# Fitting a nanobody to the BRCT domain of a DNA ligase

A tyrosine on a β-strand offers a binder both an aromatic ring to lean on and a hydroxyl for hydrogen bonding. One such tyrosine marks the site on our target, the BRCT domain of DNA ligase from Methylacidiphilum infernorum. The binder is a nanobody of 124 residues.

Target sequence: ASSGTLSGKTFVITGTLSEPRESIAQKIISKGGRVSNSLSRKTSYLVVGSDPGSKLQEAKKLGIPLINEQELLEMLHGG

Starting nanobody: QVQLVESGGGLVQAGDSLRVSCAGSGFSFSNHAMGWFRQAPGKEREFVASINILGRTNYADSVRGRFTISRDNAESMMYLQMNSLKPEDTAVYYCAANRRAVRLYRDEDEYDYWGQGTQVTVSS

The two are predicted to dock like this:
Amino acid sequence: ASSGTLSGKTFVITGTLSEPRESIAQKIISKGGRVSNSLSRKTSYLVVGSDPGSKLQEAKKLGIPLINEQELLEMLHGG
Amino acid sequence: QVQLVESGGGLVQAGDSLRVSCAGSGFSFSNHAMGWFRQAPGKEREFVASINILGRTNYADSVRGRFTISRDNAESMMYLQMNSLKPEDTAVYYCAANRRAVRLYRDEDEYDYWGQGTQVTVSS
């Protein structure tokens, strides 16, 4: 595995995705990113699935950028 | 704490070129989509151009082919190169940032952070 285009980027996943969360997490990790269970000021993106919980509002308050699953896949291909 | 500061506006003649700049601080510039809007006297603020984190761009029809949006994430800067300026381009130009990192929005209501604007005046 190479150092990835997502190096230095931390992702938090909320809501339901079309693929299992663990599968998505492994794709992020394979491109050099990190996945965390909690939001912080160091979080790069919140990945927003269907029926997101309180993390969506928290991310908005913290100013954390948002992407959906399809946008994440675009980052994985081009990023 | 979040700041967007435009610069580079001025008075030019029709047909001239001008580059305006936007400096971002206090937020993760490279992780946000960015956009330019403008407001002419007595008119509603309107979309000009946007650029996402992947470098994809969108332009208003009135500026397509004449204006170019770009970004330098290392310097936390966004630019708008305006060529073949017309008197109709006279406006205050605002930079804006959008938490939705990939989708290219034209609607100003989707943008979270705004600068104070820089005046561009194009004389005939």

All structures and binding outcomes here are model predictions, and experiments might disagree. Numbering is sequential along each chain, not by an antibody scheme, and residues are the nanobody's unless marked as the target's.

Initially, all three binding loops meet that tyrosine, target Tyr45: CDR1 through Asn31, CDR2 through Ile53 and CDR3 through Ala101. CDR3 also pairs its backbone with target Leu66, in a neighbouring loop, while Arg56 and Arg100 form salt bridges to target Glu74 and Glu71, respectively, on a helix. Each round mutates the baseline, the best design so far.

## Round 1: Ser30 to Arg, Asn31 to Gly, Arg99 to Leu

Problem: Do these CDR1 and CDR3 mutations make the nanobody bind better?

Solution: No, predicted binding is far worse, so the baseline stays. Ser30 and Asn31 normally hydrogen-bond to target Lys9, Asn31 also to target Tyr45, and Arg99 lies along target Lys60, Ile64 and Pro65. The variant cannot be placed reliably. Glycine removes a hydrogen-bonding side chain and Arg30 may repel the lysine, though neither effect is isolated.

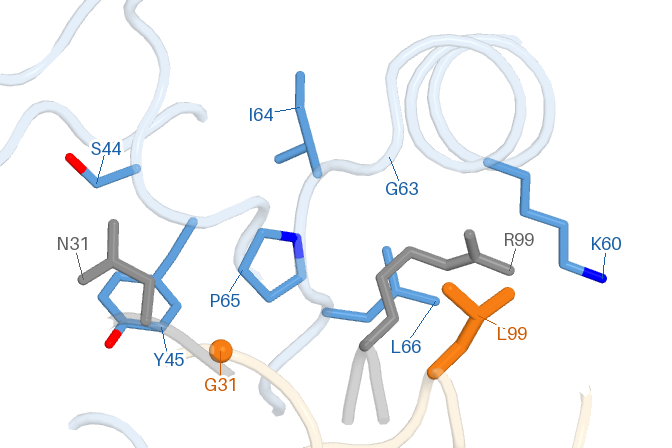
Arg99 to Leu and Asn31 to Gly near target Tyr45, Lys60 and Pro65, with old side chains gray, new ones orange and target residues blue. These views use one predicted model apiece and draw its polar contacts as dashes; some don't hold up in repeat predictions, and the text doesn't count them.

## Round 2: Ser30 to Ile, Arg103 to Tyr, Tyr113 to Arg

Problem: Is this trio likely to strengthen binding?

Solution: No, it is predicted to weaken it greatly, and is dropped. Isoleucine cannot reproduce the Ser30 hydroxyl's bond to target Lys9. In CDR3, Arg103 only grazes target Glu71, and Tyr113 target Gly63. With the variant's position uncertain, the culprit is unclear.

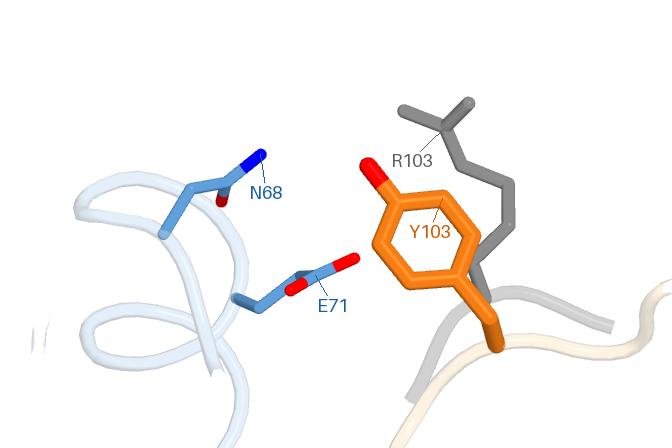
Arg103 to Tyr, with the variant overlaid on the baseline's pose, near target Asn68 and Glu71.

## Round 3: Ile53 to Leu, Arg100 to Met

Problem: Does this pair reduce affinity for the target?

Solution: Yes, computed affinity falls sharply, and the baseline stands. Ile53 rests against target Tyr45 and Met75, and Arg100 against target Leu66. No dependable complex emerges, perhaps because leucine branches differently or because neutral methionine cannot form the salt bridge to target Glu71.

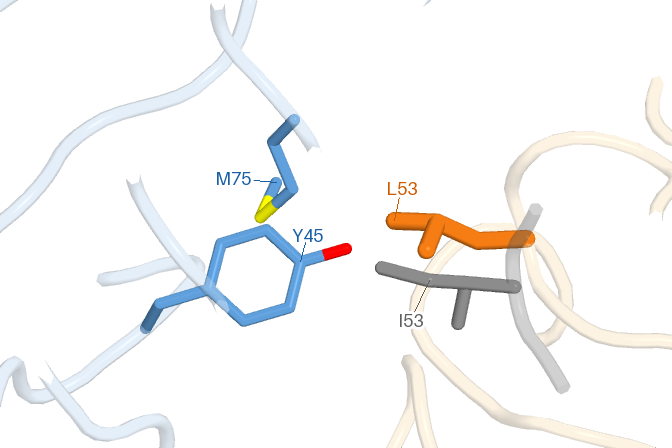
Ile53 to Leu beside target Tyr45 and Met75.

## Round 4: Leu54 to Pro, Arg99 to Leu, Arg103 to Leu

Problem: Do these CDR2 and CDR3 mutations improve binding?

Solution: No, modelled binding is much worse, and they are discarded. Leu54 ordinarily covers target Glu74 and Met75. Proline could distort CDR2, and replacing both arginines removes positive charge from a loop near target Glu71. The new contacts are too uncertain to check either idea.

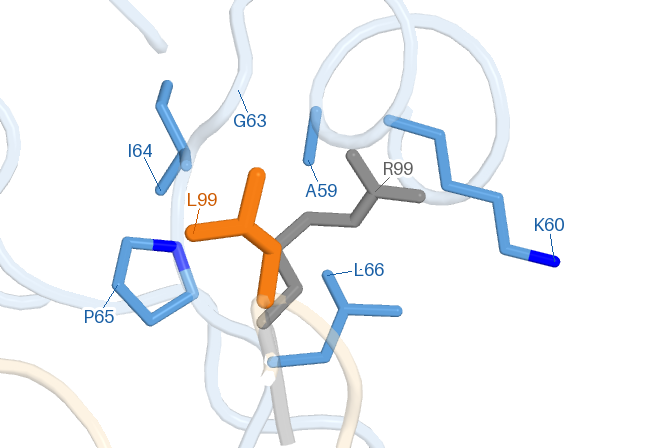
Arg99 to Leu beside target Lys60, Ile64, Pro65 and Leu66.

## Round 5: His32 to Phe, Gly55 to Leu

Problem: Are these CDR1 and CDR2 mutations likely to strengthen binding?

Solution: Yes, predicted binding improves, and this becomes the baseline. Phe32 sits against target Pro65 as histidine does, and its less polar ring may suit proline better. Position 55 makes no lasting contact before or after, and Asn31 loses touch with target Pro65. Either mutation could supply the gain.

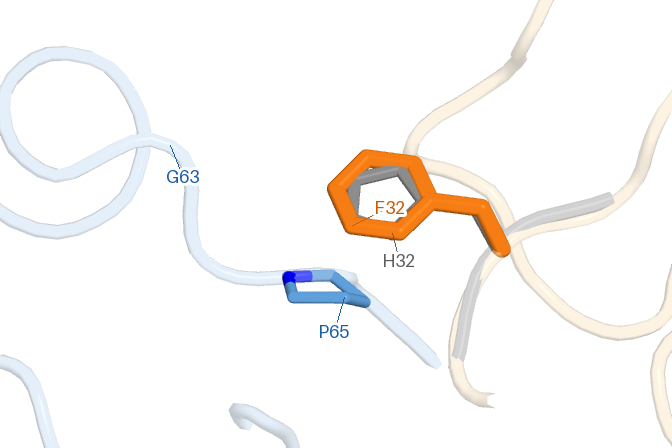
His32 to Phe beside target Gly63 and Pro65.

## Round 6: Ser30 to Asp, Ile53 to Tyr, Val102 to Lys

Problem: Do these changes across all three loops reduce affinity?

Solution: Yes, expected affinity drops steeply, so none is kept. The variant finds no convincing placement. Tyrosine may crowd the space Ile53 fills beside target Tyr45 and Met75. Lysine could attract target Glu71, but gives up Val102's compact fit against it.

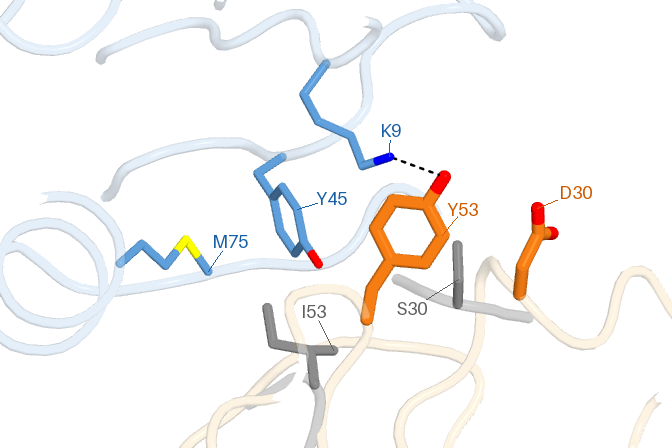
Ile53 to Tyr and Ser30 to Asp near target Lys9, Tyr45 and Met75.

## Round 7: Ala101 to Ser, Val102 to Gly, Arg103 to Tyr

Problem: Does rewriting this CDR3 stretch make the nanobody bind better?

Solution: No, it is predicted to bind far worse, and the baseline holds. Ala101 touches target Tyr45 and bonds to the backbone of target Leu66. Serine adds polarity there, while glycine removes the side chain meeting target Glu71 and may loosen the loop. The resulting interface is unresolved.

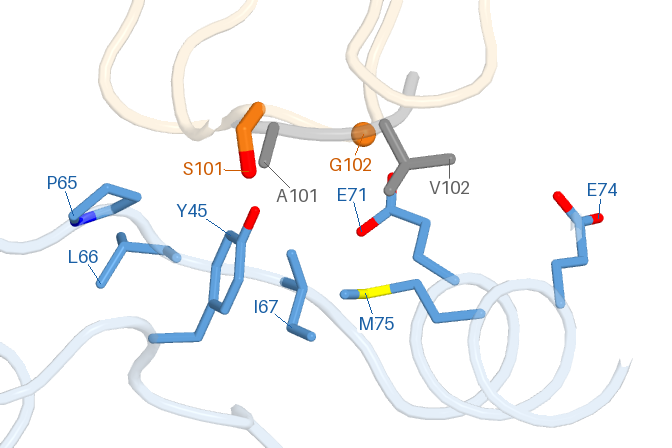
Ala101 to Ser and Val102 to Gly near target Tyr45, Leu66 and Glu71.

## Round 8: Ile53 to Leu, Arg100 to Trp

Problem: Is this pair likely to strengthen binding?

Solution: No, computed binding weakens greatly, and both are dropped. In this baseline Arg100 leans on target Leu66, where rigid tryptophan may fit less easily than a flexible chain. No trustworthy pose tests that idea, and Leu53, shared with round 3, could equally be responsible.

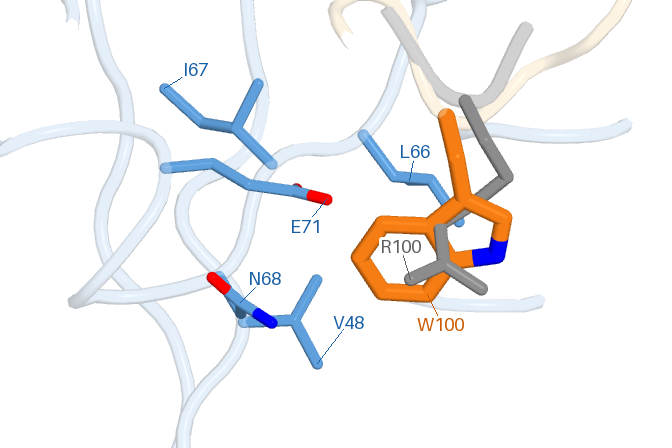
Arg100 to Trp near target Leu66, Asn68 and Glu71.

## Round 9: Asn31 to Leu, Phe32 to Trp, Val102 to Trp

Problem: Do these CDR1 and CDR3 mutations reduce affinity?

Solution: Yes, predicted affinity is far lower, leaving the baseline unchanged. Leucine lacks the amide that links Asn31 to target Lys9 and Tyr45. The tryptophans may be too bulky beside target Pro65 and Glu71, although the model cannot say where they end up.

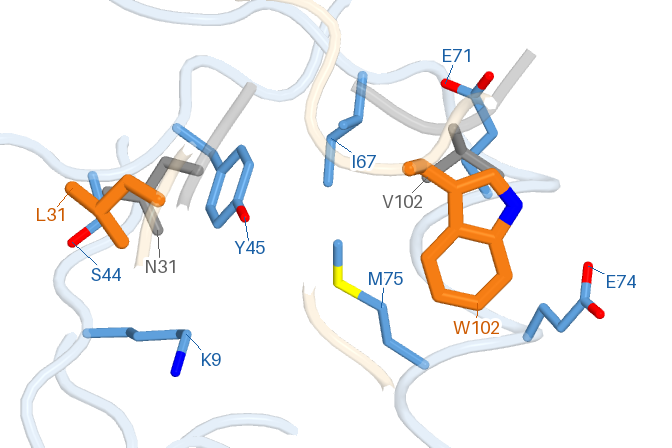
Asn31 to Leu and Val102 to Trp near target Lys9, Tyr45 and Glu71.

## Round 10: Phe32 to Tyr, Arg99 to Leu, Arg100 to Thr

Problem: Does this combination improve binding?

Solution: No, modelled binding is far poorer, and it is set aside. The variant docks in no clear way. Tyrosine adds a hydroxyl to the ring facing target Pro65, and short threonine may not reach target Leu66. Leu99's contribution cannot be separated from theirs.

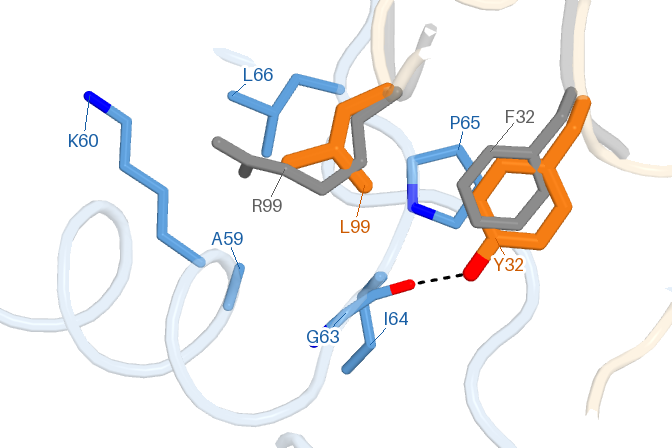
Arg99 to Leu and Phe32 to Tyr near target Lys60, Pro65 and Leu66.

## Round 11: Asn31 to Tyr, Val102 to Tyr

Problem: Are these tyrosines likely to strengthen binding?

Solution: No, they are expected to weaken it severely, and neither is retained. Large rings replace small side chains that meet target Lys9 and Tyr45 (Asn31) and target Glu71 (Val102). As in round 9, crowding is plausible, but there is no reliable structure to show it.

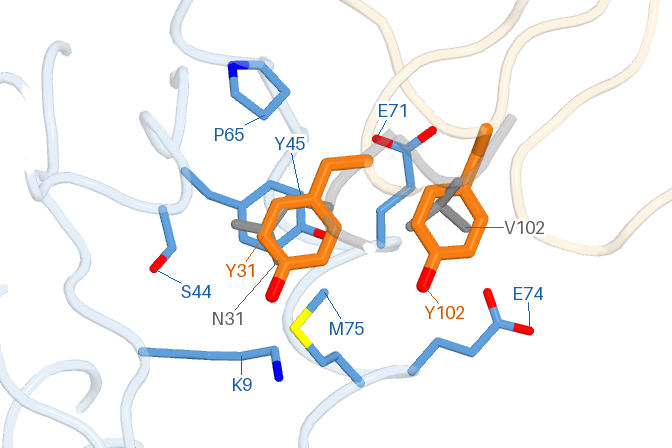
Asn31 to Tyr and Val102 to Tyr near target Lys9, Tyr45 and Glu71.

## Round 12: Asn58 to Asp, Arg99 to Leu

Problem: Do these CDR2 and CDR3 mutations reduce affinity?

Solution: No, they raise predicted affinity and join the baseline. Going into this round, Arg99 holds its positive charge close to target Lys60. Leu99 presumably relieves that repulsion, while still touching target Lys60, Gly63 and Ile64 and keeping the backbone bond to target Leu66. It does lose target Pro65.

Position 58 has no stable contact in either form, yet may contribute. Notice that Leu99 also appears in rounds 1, 4 and 10: a losing combination does not condemn each member.

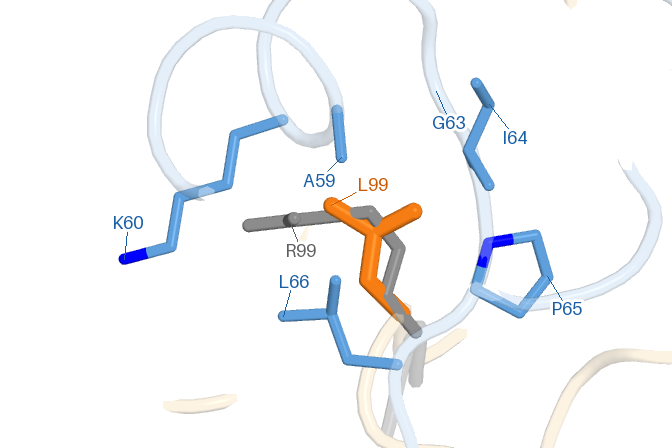
Arg99 to Leu beside target Lys60, Gly63, Ile64 and Leu66.

## Round 13: Ile53 to Val, Leu54 to Ile, Arg100 to Leu

Problem: Do these aliphatic replacements make the nanobody bind better?

Solution: No, computed binding is far worse, so the baseline stays. Val53 loses target Met75 and only brushes target Tyr45, while Ile54 keeps target Met75 and Leu100 keeps target Leu66. Elsewhere, Leu99 leaves target Lys60, Val102 reaches target Met75, and Arg103 gains a salt bridge to target Glu71. These mixed changes do not explain so large a loss.

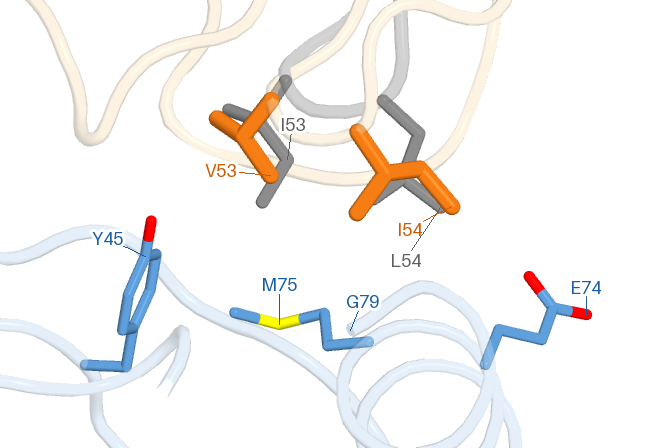
Leu54 to Ile and Ile53 to Val near target Tyr45, Glu74 and Met75.

## Round 14: Ser30 to Thr, Arg103 to Asn

Problem: Is this polar pair likely to strengthen binding?

Solution: No, predicted binding is much weaker, and the pair is discarded. Ser30 now only skims target Lys9 and Tyr45, as Arg103 does target Glu71, yet the variant has no credible placement. Arginine's charge may matter near the acidic helix, but such light contacts settle nothing.

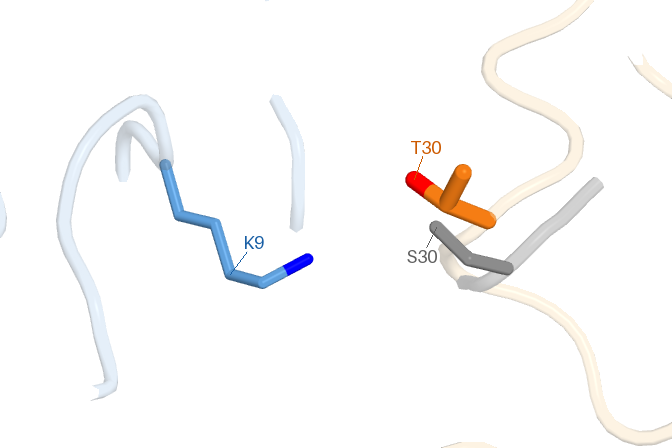
Ser30 to Thr beside target Lys9.

## Round 15: Ser30 to Asn, Asn31 to Gln, Leu99 to Val

Problem: Does this trio reduce affinity?

Solution: Yes, modelled affinity falls heavily, and nothing carries forward. The new contacts cannot be read with confidence. Glutamine's extra carbon may misalign the amide with target Lys9 and Tyr45, and valine may be too short to span target Lys60, Gly63 and Ile64.

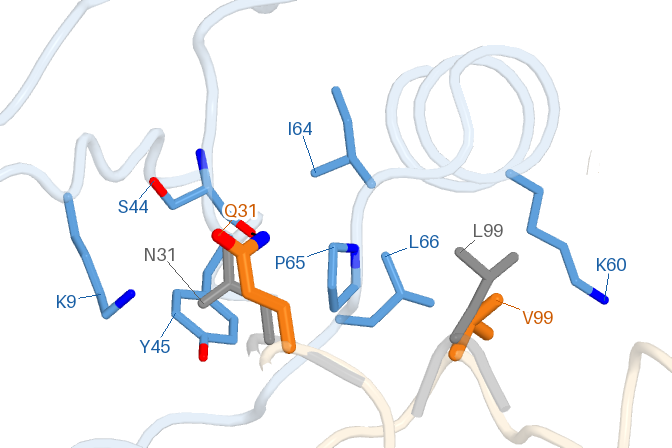
Asn31 to Gln and Leu99 to Val near target Lys9, Tyr45, Lys60 and Ile64.

## Round 16: Ser30 to Glu, Ile53 to Val, Asp112 to Asn

Problem: Do these changes across all three loops improve binding?

Solution: Yes, predicted binding goes up, giving a new baseline. Glu30, like serine, only skims target Lys9 and Tyr45. Val53 has lighter contact with target Tyr45 and Met75 than isoleucine, Leu54 regains target Glu74, and position 112 still has no consistent partner.

Glu30 might attract target Lys9 from a distance, although Asp30 is part of a losing set in round 6. No single mutation can take the credit.

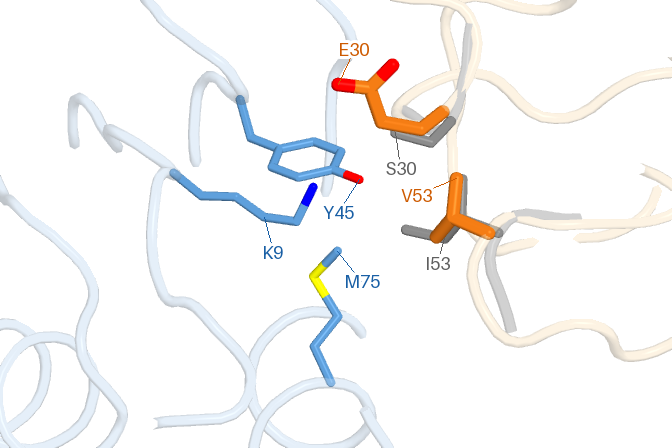
Ile53 to Val and Ser30 to Glu near target Lys9, Tyr45 and Met75.

## Round 17: Ala33 to Gly, Asn98 to Ser, Tyr105 to Pro

Problem: Are these CDR1 and CDR3 mutations likely to strengthen binding?

Solution: Yes, computed binding improves, and all are kept. None of these positions steadily touches the target, before or after, but Leu99 now also rests on target Pro65 and Leu66. The mutations may act indirectly by adjusting loop shape.

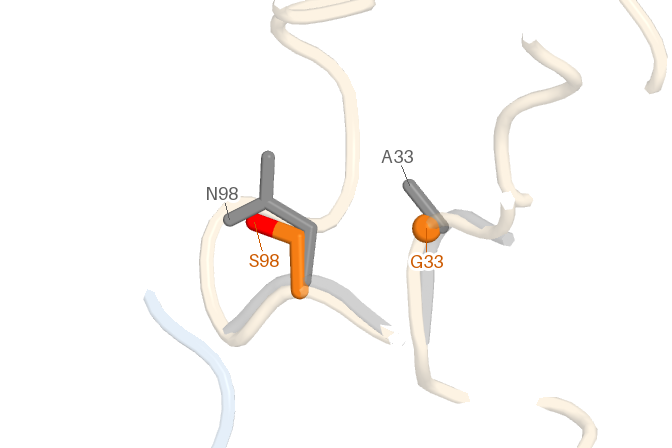
Ala33 to Gly and Asn98 to Ser, with no target residue near enough to draw.

## The resulting nanobody

The round 17 design is the best overall, with far better predicted binding than the start. It carries Glu30, Phe32, Gly33, Val53, Leu55, Asp58, Ser98, Leu99, Pro105 and Asn112.

Final nanobody: QVQLVESGGGLVQAGDSLRVSCAGSGFSFENFGMGWFRQAPGKEREFVASINVLLRTDYADSVRGRFTISRDNAESMMYLQMNSLKPEDTAVYYCAASLRAVRLPRDEDEYNYWGQGTQVTVSS

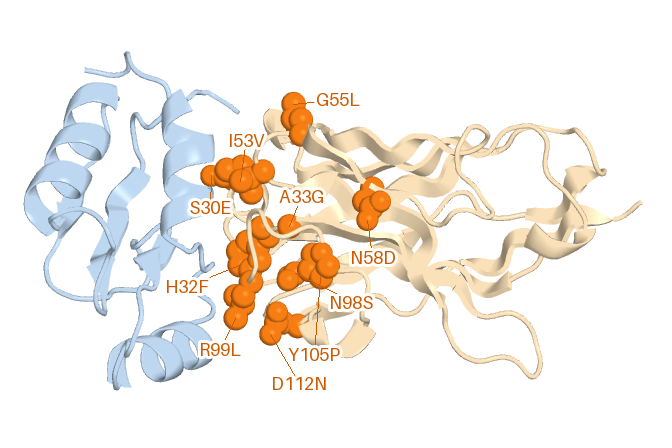
The whole final complex, with the target pale blue, the nanobody pale orange and side chains that differ from the start as orange spheres.

## What this target wants

The predictions favor a CDR3 whose backbone pairs with target Leu66 at positions 99 and 101. Along it, they favor an uncharged leucine at 99 beside target Lys60, arginine at 100 for target Leu66 and Glu71, a small alanine at 101 against target Tyr45, and a compact valine at 102 against target Glu71.

In CDR1, the preferred design uses the short amide of Asn31 for target Lys9 and Tyr45, and the nonpolar ring of Phe32 for target Pro65. In CDR2, hydrophobic Leu54 covers target Glu74 and Met75, while positive Arg56 pairs with that glutamate.

The predictions argue against bulky residues at 31 and 102, and possibly against positive charge beside target Lys60. Every variant that replaces Asn31, Leu54, Arg100, Ala101, Val102 or Arg103 is predicted to bind far worse, though always alongside other mutations. Each predicted gain leaves those residues intact and includes a change at a position with no steady target contact, so the residues supporting the loops deserve attention too.